Holding on to the flagellar export chaperone FlgN is a problem of mixed chemistry. Its helices present a long stretch of leucines and aromatic rings, interrupted and bordered by lysines, arginines and acidic side chains. A partner has to cover the greasy surface while accommodating the polar groups along the way. Every structure and binding effect described here comes from computation, with nothing measured.

The target sequence is: MMDKKTSGSLISYFEKLLDFYRNFLGLEKEKLDDLQNGRLDLLDECLKREQAFVLEARGLEQERAKLMNLTPQPDAKFHALIPQFPGECREQAQALFRQLSSVLTEMKETNRQNTVLLEQKIHTASAVIGKLKNRPELRKIYDEKIRGGNQPPAFLSTKI

The starting design, a 75-residue minibinder, is: LLYALIKNKIFSIAFSEILDLFTKDGDPDSLPKFFSDLAEIFPIIEKLEEDDDIEEVMKKVKEKISEIFKEIKKK

Predicted structure:
Amino acid sequence: MMDKKTSGSLISYFEKLLDFYRNFLGLEKEKLDDLQNGRLDLLDECLKREQAFVLEARGLEQERAKLMNLTPQPDAKFHALIPQFPGECREQAQALFRQLSSVLTEMKETNRQNTVLLEQKIHTASAVIGKLKNRPELRKIYDEKIRGGNQPPAFLSTKI
Amino acid sequence: LLYALIKNKIFSIAFSEILDLFTKDGDPDSLPKFFSDLAEIFPIIEKLEEDDDIEEVMKKVKEKISEIFKEIKKK
Repeated sequence: MMDKKTSGSLISYFEKLLDFYRNFLGLEKEKLDDLQNGRLDLLDECLKREQAFVLEARGLEQERAKLMNLTPQPDAKFHALIPQFPGECREQAQALFRQLSSVLTEMKETNRQNTVLLEQKIHTASAVIGKLKNRPELRKIYDEKIRGGNQPPAFLSTKI
Repeated sequence: LLYALIKNKIFSIAFSEILDLFTKDGDPDSLPKFFSDLAEIFPIIEKLEEDDDIEEVMKKVKEKISEIFKEIKKK
């Protein structure tokens, strides 16, 4: 059974984790919007921001491991710990579990949509670049158009 | 431009594999460990050059993801 101090620290940690996931989801939705609107020049910056979130997770994992070592079951998952939270904290922990699950579900769907759009744009770009293999002057024009967020010229489109 | 698209696809695939663990068997609190392990793909992504074999790069990424999955199954 967890004491109130450990329970409070875990609640605070899971609130921090929820904020982390919400911010990460916001970035993934920003990527989706950029892909849908052809702002492909922003993708390298988006990836750097994603890397920052991934590196932040190291600190979150270290904090989680430290707090879990204070519990009777350091290897337990959050869902299994919920019955051990004292009364009012238990309801709060259950709500956090549901909110964390909801944000991750939404993040998974957003990432799925991003993956589909990336595949489509890779396919189009690969086909166009293949047509430009022996014409580097046209390749330069295509690269400049895409960097500005414009659609490629019609004569270079794979939808011909 | 194609490089930016490929780099982002690599990330999205690795990210999807980790997120799939949550919806199958994982708790939402266990993922930060696996997100921190995901950082290992970024050196592979950053070294990607225009004439690199994309299929070989994807193979290396899939191997790294498999290592992450092996770690998860021990839990």

The binder uses two helices. In the first, L5 lies against the target's L43 and I122, N8 hydrogen-bonds to target K31, and F15 and L19 cover the region around target M107. In the second, P28, P32 and F35 meet a hydrophobic patch that includes target L17, Y21 and F97, while F42 rests on target L47 and V54. Each step changes the current lead, initially this design, and is compared with it.

The opening step, K7E/F11L, is predicted to weaken binding. Both positions on the first helix still touch target L47, and L11 keeps the phenylalanine's contact with target E50. However, E7 brings a negative charge close to target D44. Repulsion is a plausible cause, though the smaller side chain at 11 may contribute. The starting design remains the lead.

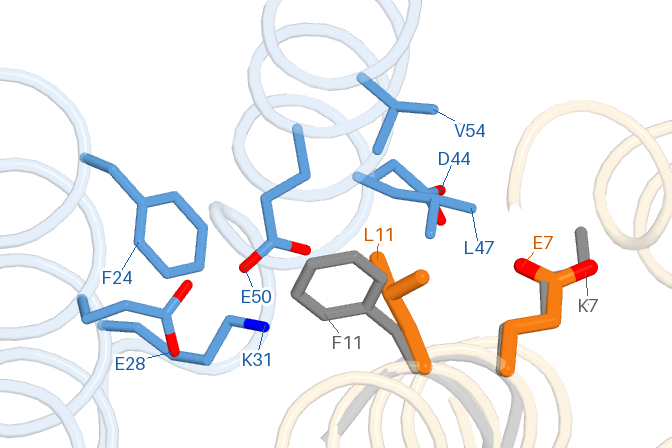
K7E and F11L near target D44, L47 and E50, with old side chains in gray, new ones in orange and target residues in blue. Only one of the repeated predictions is pictured each time, with dashes for its possible hydrogen bonds; the discussion ignores those that don't recur across predictions.

With N8D/L19N, computed binding goes down sharply, and the variant cannot be placed reliably on the target. In the lead, N8 hydrogen-bonds to target K31 and the backbone of target L43, while L19 lies against target M107 and K108. Aspartate lacks the amide's hydrogen-bond donor, and asparagine offers little hydrophobic surface. Either loss could matter, and the pair is dropped.

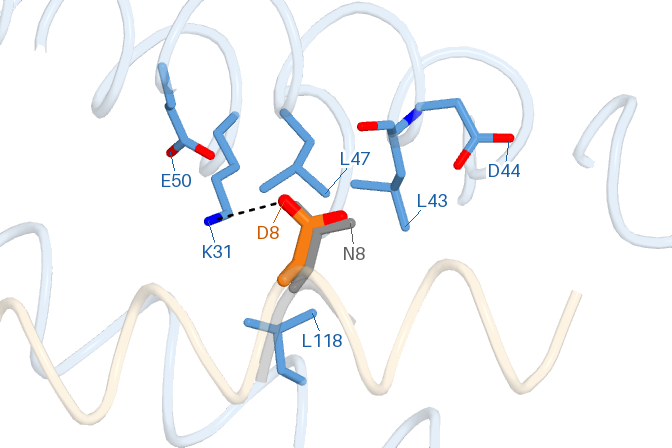
N8D with target K31, L43, D44 and L118.

D29E/P32V/A39E, all on the second helix, is predicted to strengthen binding. The longer E29 stays against target F14 and F78 and reaches R64 for a salt bridge, though its hydrogen bond to the F78 backbone goes. V32 keeps target L17 and E61 and trades L60 for A57. Where alanine made only glancing contact, E39 lies along target V54 and L55 and pairs with R58. Glutamate seems well suited to an edge where arginines flank hydrophobic residues, but the credit cannot be divided. This variant becomes the current lead.

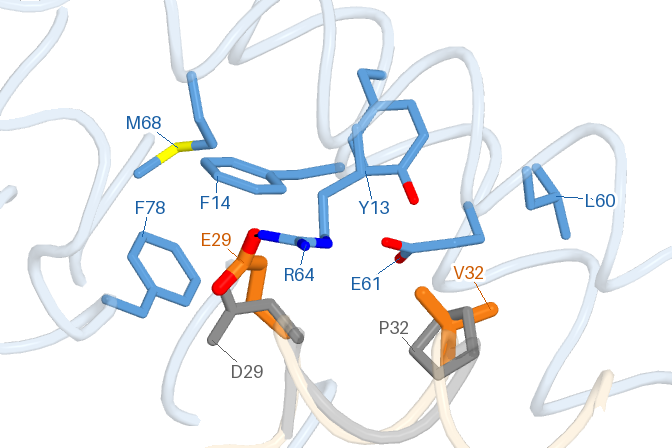
D29E and P32V among target F14, L60, E61, R64 and F78.

F15Y gives a poorer predicted binder. The ring sits among the same target residues, F24, E28, M107 and N111, and the added hydroxyl finds no hydrogen-bond partner. It may be costly to desolvate or awkward to fit, although the unchanged neighbors do not settle this. A distant salt bridge from binder D25 to target K77 also disappears. Phenylalanine stays.

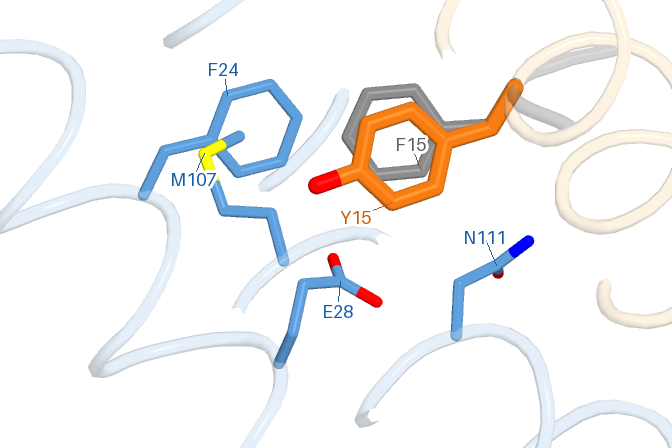
F15Y with target F24, E28, M107 and N111.

K7P/F11Q/F15E is predicted to destabilize the complex severely, leaving no dependable binding geometry. Proline enters the first helix where lysine touched target L47. The two rings that shared target F24 become polar, and a carboxylate at 15 would lie near target E28 if the helix stayed put. Each is a reasonable suspect, and none is kept.

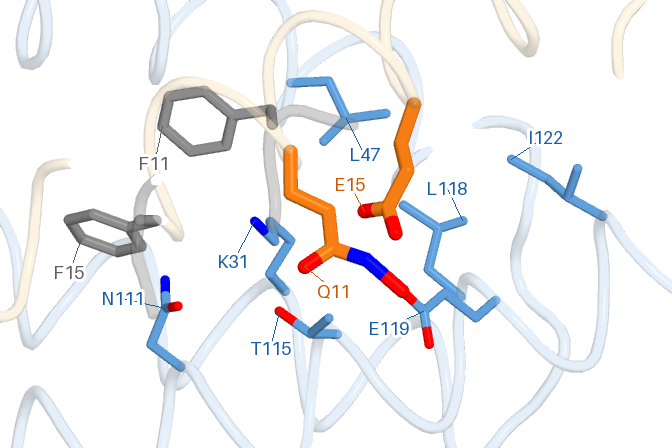
F11Q and F15E, with target K31, L47, N111 and L118 drawn.

Computed binding goes down with D20L/E29Q/L38K. Leucine at 20 gives up the salt bridge to target K108 and hardly reaches it. Q29 replaces the charge pair with target R64 by a hydrogen bond and adds one to the backbone of target A76, while K38 no longer holds the leucine's contact with target V54. The new hydrogen bonds apparently do not make up for the lost charge pairing and packing, so the lead stands.

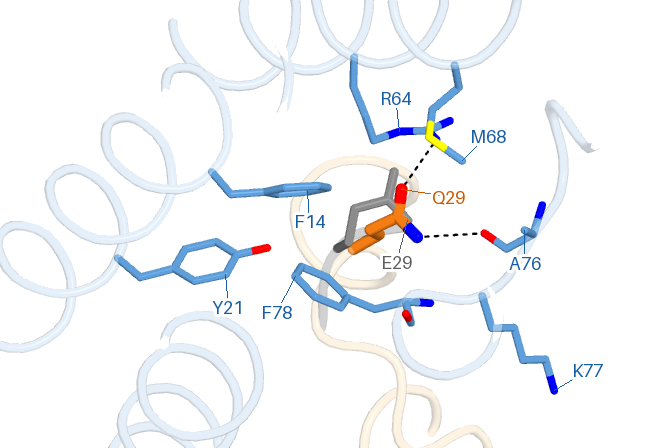
E29Q near target F14, R64, A76 and F78.

L19Q/F35V/L38V makes a much poorer predicted binder. Q19 leaves target M107 and K108 for a hydrogen bond to T105. V35 contacts target V54 and A57 instead of the rings of Y21 and F24, and V38 has no consistent partner. Binder S12 also loses its hydrogen bond to target T115. Stripping hydrophobic surface from both helices probably loosens the whole fit, and the changes are discarded.

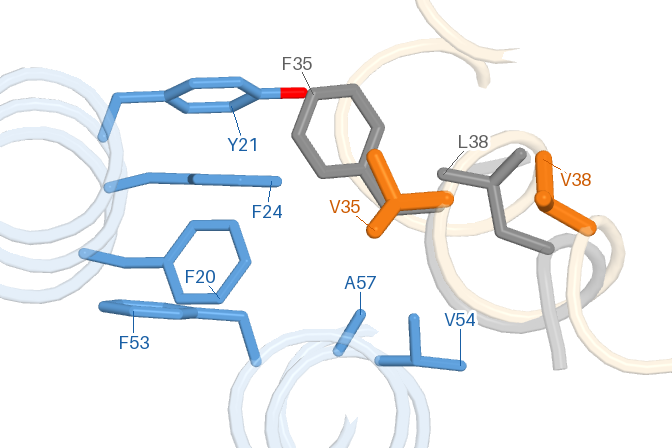
F35V and L38V with target Y21, F24, V54 and A57.

K7P on its own is predicted to weaken binding drastically, again with no trustworthy placement. Lysine here only leans on target L47, so the likelier problem is the backbone: proline has no amide hydrogen to donate and tends to distort a helix, here right beside binder N8. This change alone could account for the earlier K7P/F11Q/F15E result, which therefore says little about the other two. Lysine stays.

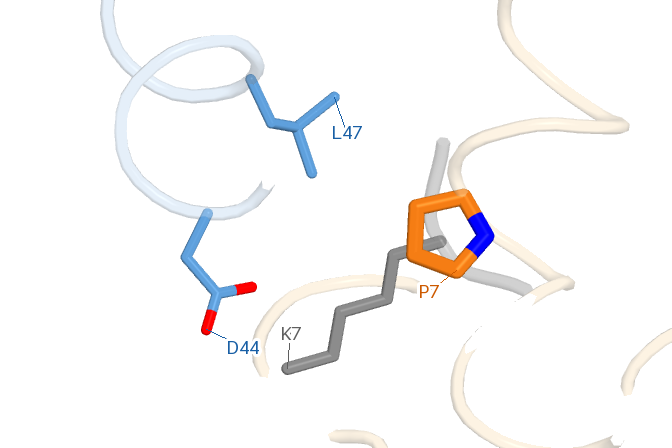
K7P laid onto the earlier design's pose, beside target D44 and L47.

L1M is predicted to stabilize the complex. At the binder's N-terminus, methionine keeps the leucine's contacts with target L40 and I146 and also reaches D41. Its longer, unbranched side chain may follow this surface more easily. Binder D27 loses a hydrogen bond to the backbone of target F78, yet the balance is favorable, and M1 joins the current lead.

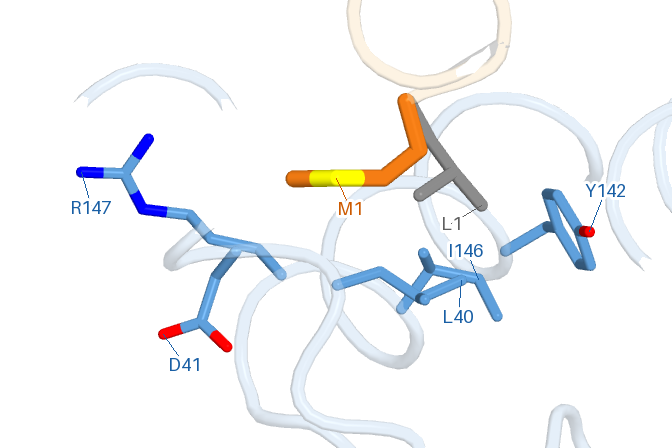
L1M near target L40, D41 and I146.

L38I/E46R leaves computed binding essentially unchanged. Isoleucine covers target V54 as leucine did, and position 46 only grazes target Q51 with either charge. A like-for-like hydrophobic swap and a peripheral charge reversal seem to be tolerated, but neither is carried forward.

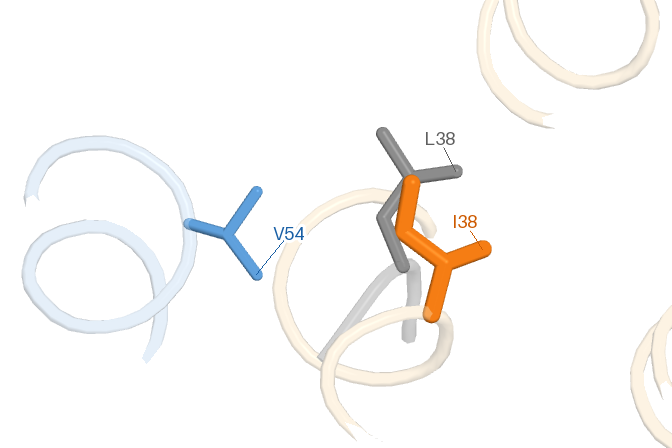
L38I beside target V54.

For I6W/F11N/L19W, computed binding goes down steeply. W6 touches target I122 just as isoleucine did. N11 hydrogen-bonds to target E50 but loses F24. W19 keeps the leucine's partners and spreads onto target Y21, F24 and L104, while neighboring binder F15 shifts from target E28 and M107 toward E50 and V54. The indole may be crowding the interface, although the loss of the ring at 11 could also be responsible. Broader contact is no guarantee of a better fit, and the lead is retained.

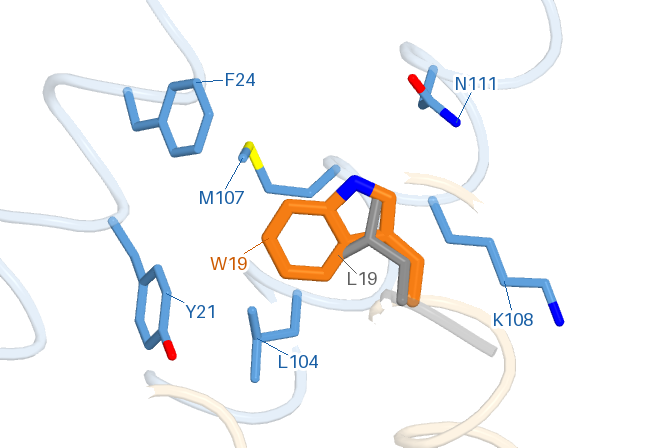
L19W among target Y21, F24, L104, M107, K108 and N111.

N8E/F11L is neither a better nor a poorer predicted binder. E8 forms a salt bridge with target K31 and still lies against L43 and L118, but it also approaches the like-charged E50. L11 keeps target L47 and E50 while losing F24. Gains and losses may cancel. Evidently an acid at 8 and a leucine at 11 can be accommodated together, which shifts suspicion in the opening step toward K7E. The pair is not adopted.

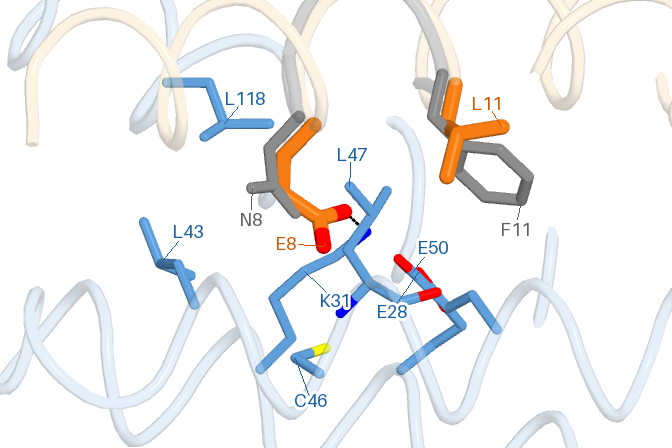
N8E and F11L with target K31, L43, L47, E50 and L118.

L2E has no clear effect on predicted binding. Leucine rested on target I122 and I129, whereas glutamate merely brushes A125, I129 and Y142. That packing near the tip of the helix seems to contribute little. The lead keeps leucine.

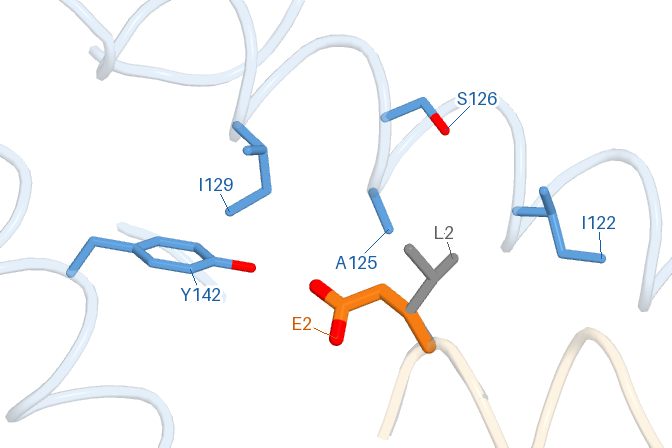
L2E near target I122, A125, I129 and Y142.

Computed binding also holds level with F15L. Leucine keeps target E28 and N111 but no longer reaches F24 or M107, while binder F11 picks up target V54. Set beside F15Y, this suggests that the site accepts a smaller nonpolar group more readily than a ring with an added hydroxyl. With nothing gained, F15 remains.

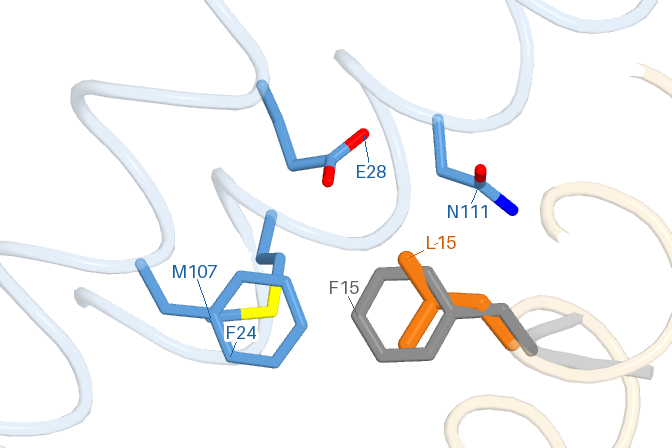
F15L with target F24, E28, M107 and N111.

Y3K/D25K yields a better predicted binder. Position 3 has no regular target partner before or after, and K25 gives up the aspartate's salt bridge to target K77. Elsewhere, binder E29 exchanges its pairing with target R64 for a hydrogen bond to the F78 backbone, and binder F35 gains target F20. The local contacts do not explain the improvement, and neither lysine can be credited separately. Both enter the current lead.

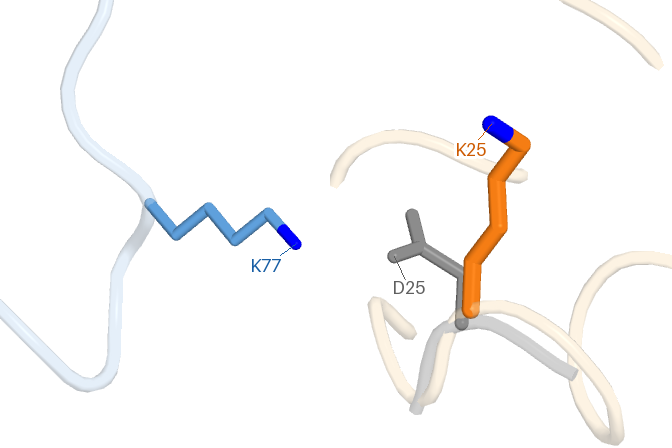
D25K beside target K77.

T23I/F42I is predicted to destabilize the complex. Isoleucine at 23 touches target K108 but cannot make the threonine's hydrogen bond. I42 retains only target Q51, where the ring also spanned L47 and V54. Either the lost hydroxyl or the reduced coverage could account for the drop, and both changes are set aside.

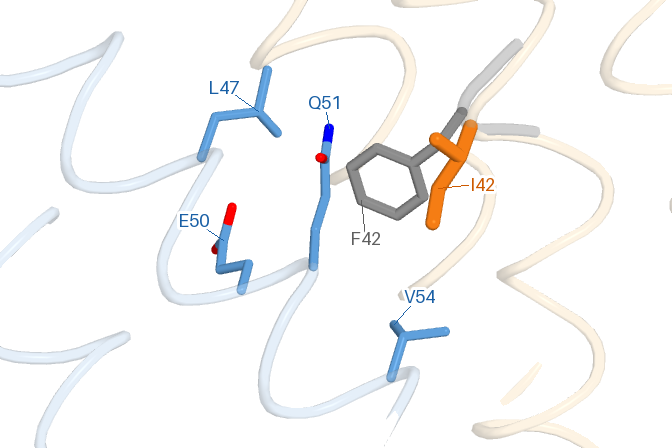
F42I with target L47, Q51 and V54.

The best design overall carries L1M/Y3K/D25K/D29E/P32V/A39E. It is a far better predicted binder than the start, with a confidently modelled interface.

Its sequence is: MLKALIKNKIFSIAFSEILDLFTKKGDPESLVKFFSDLEEIFPIIEKLEEDDDIEEVMKKVKEKISEIFKEIKKK

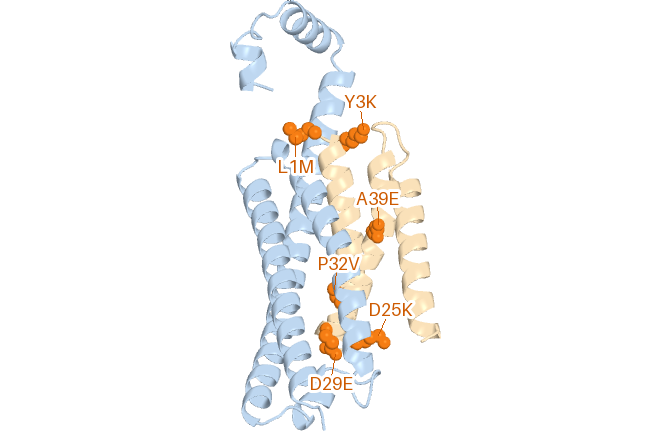
The final complex, with the target in pale blue, the binder in pale orange and side chains that differ from the start as orange spheres.

For this target, the predictions favor an unbroken first helix and well-fitted nonpolar side chains along both helices. Binder position 15 takes phenylalanine or leucine near target E28 and N111. The best design keeps leucine at 19 against target M107, phenylalanine at 35 against target Y21 and F24, and phenylalanine at 42 across target L47 and V54, although the evidence for these comes from combined changes. Positions 11 and 38 appear to accept similar hydrophobic substitutes, and methionine is preferred to leucine at position 1, beside target L40.

Around that packing, the predictions favor polar groups with matching partners: binder N8 with target K31, D20 and T23 with target K108, and E39 with target R58, the last introduced together with E29 and V32. Positions 2 and 46 look permissive, and the salt bridges to target K77 and R64 appear dispensable. The clearest things to avoid are proline at 7 and tyrosine at 15. With less certainty, the predictions also argue against an acid at 7 near target D44, a polar or very bulky residue at 19, and smaller side chains at 35 and 42.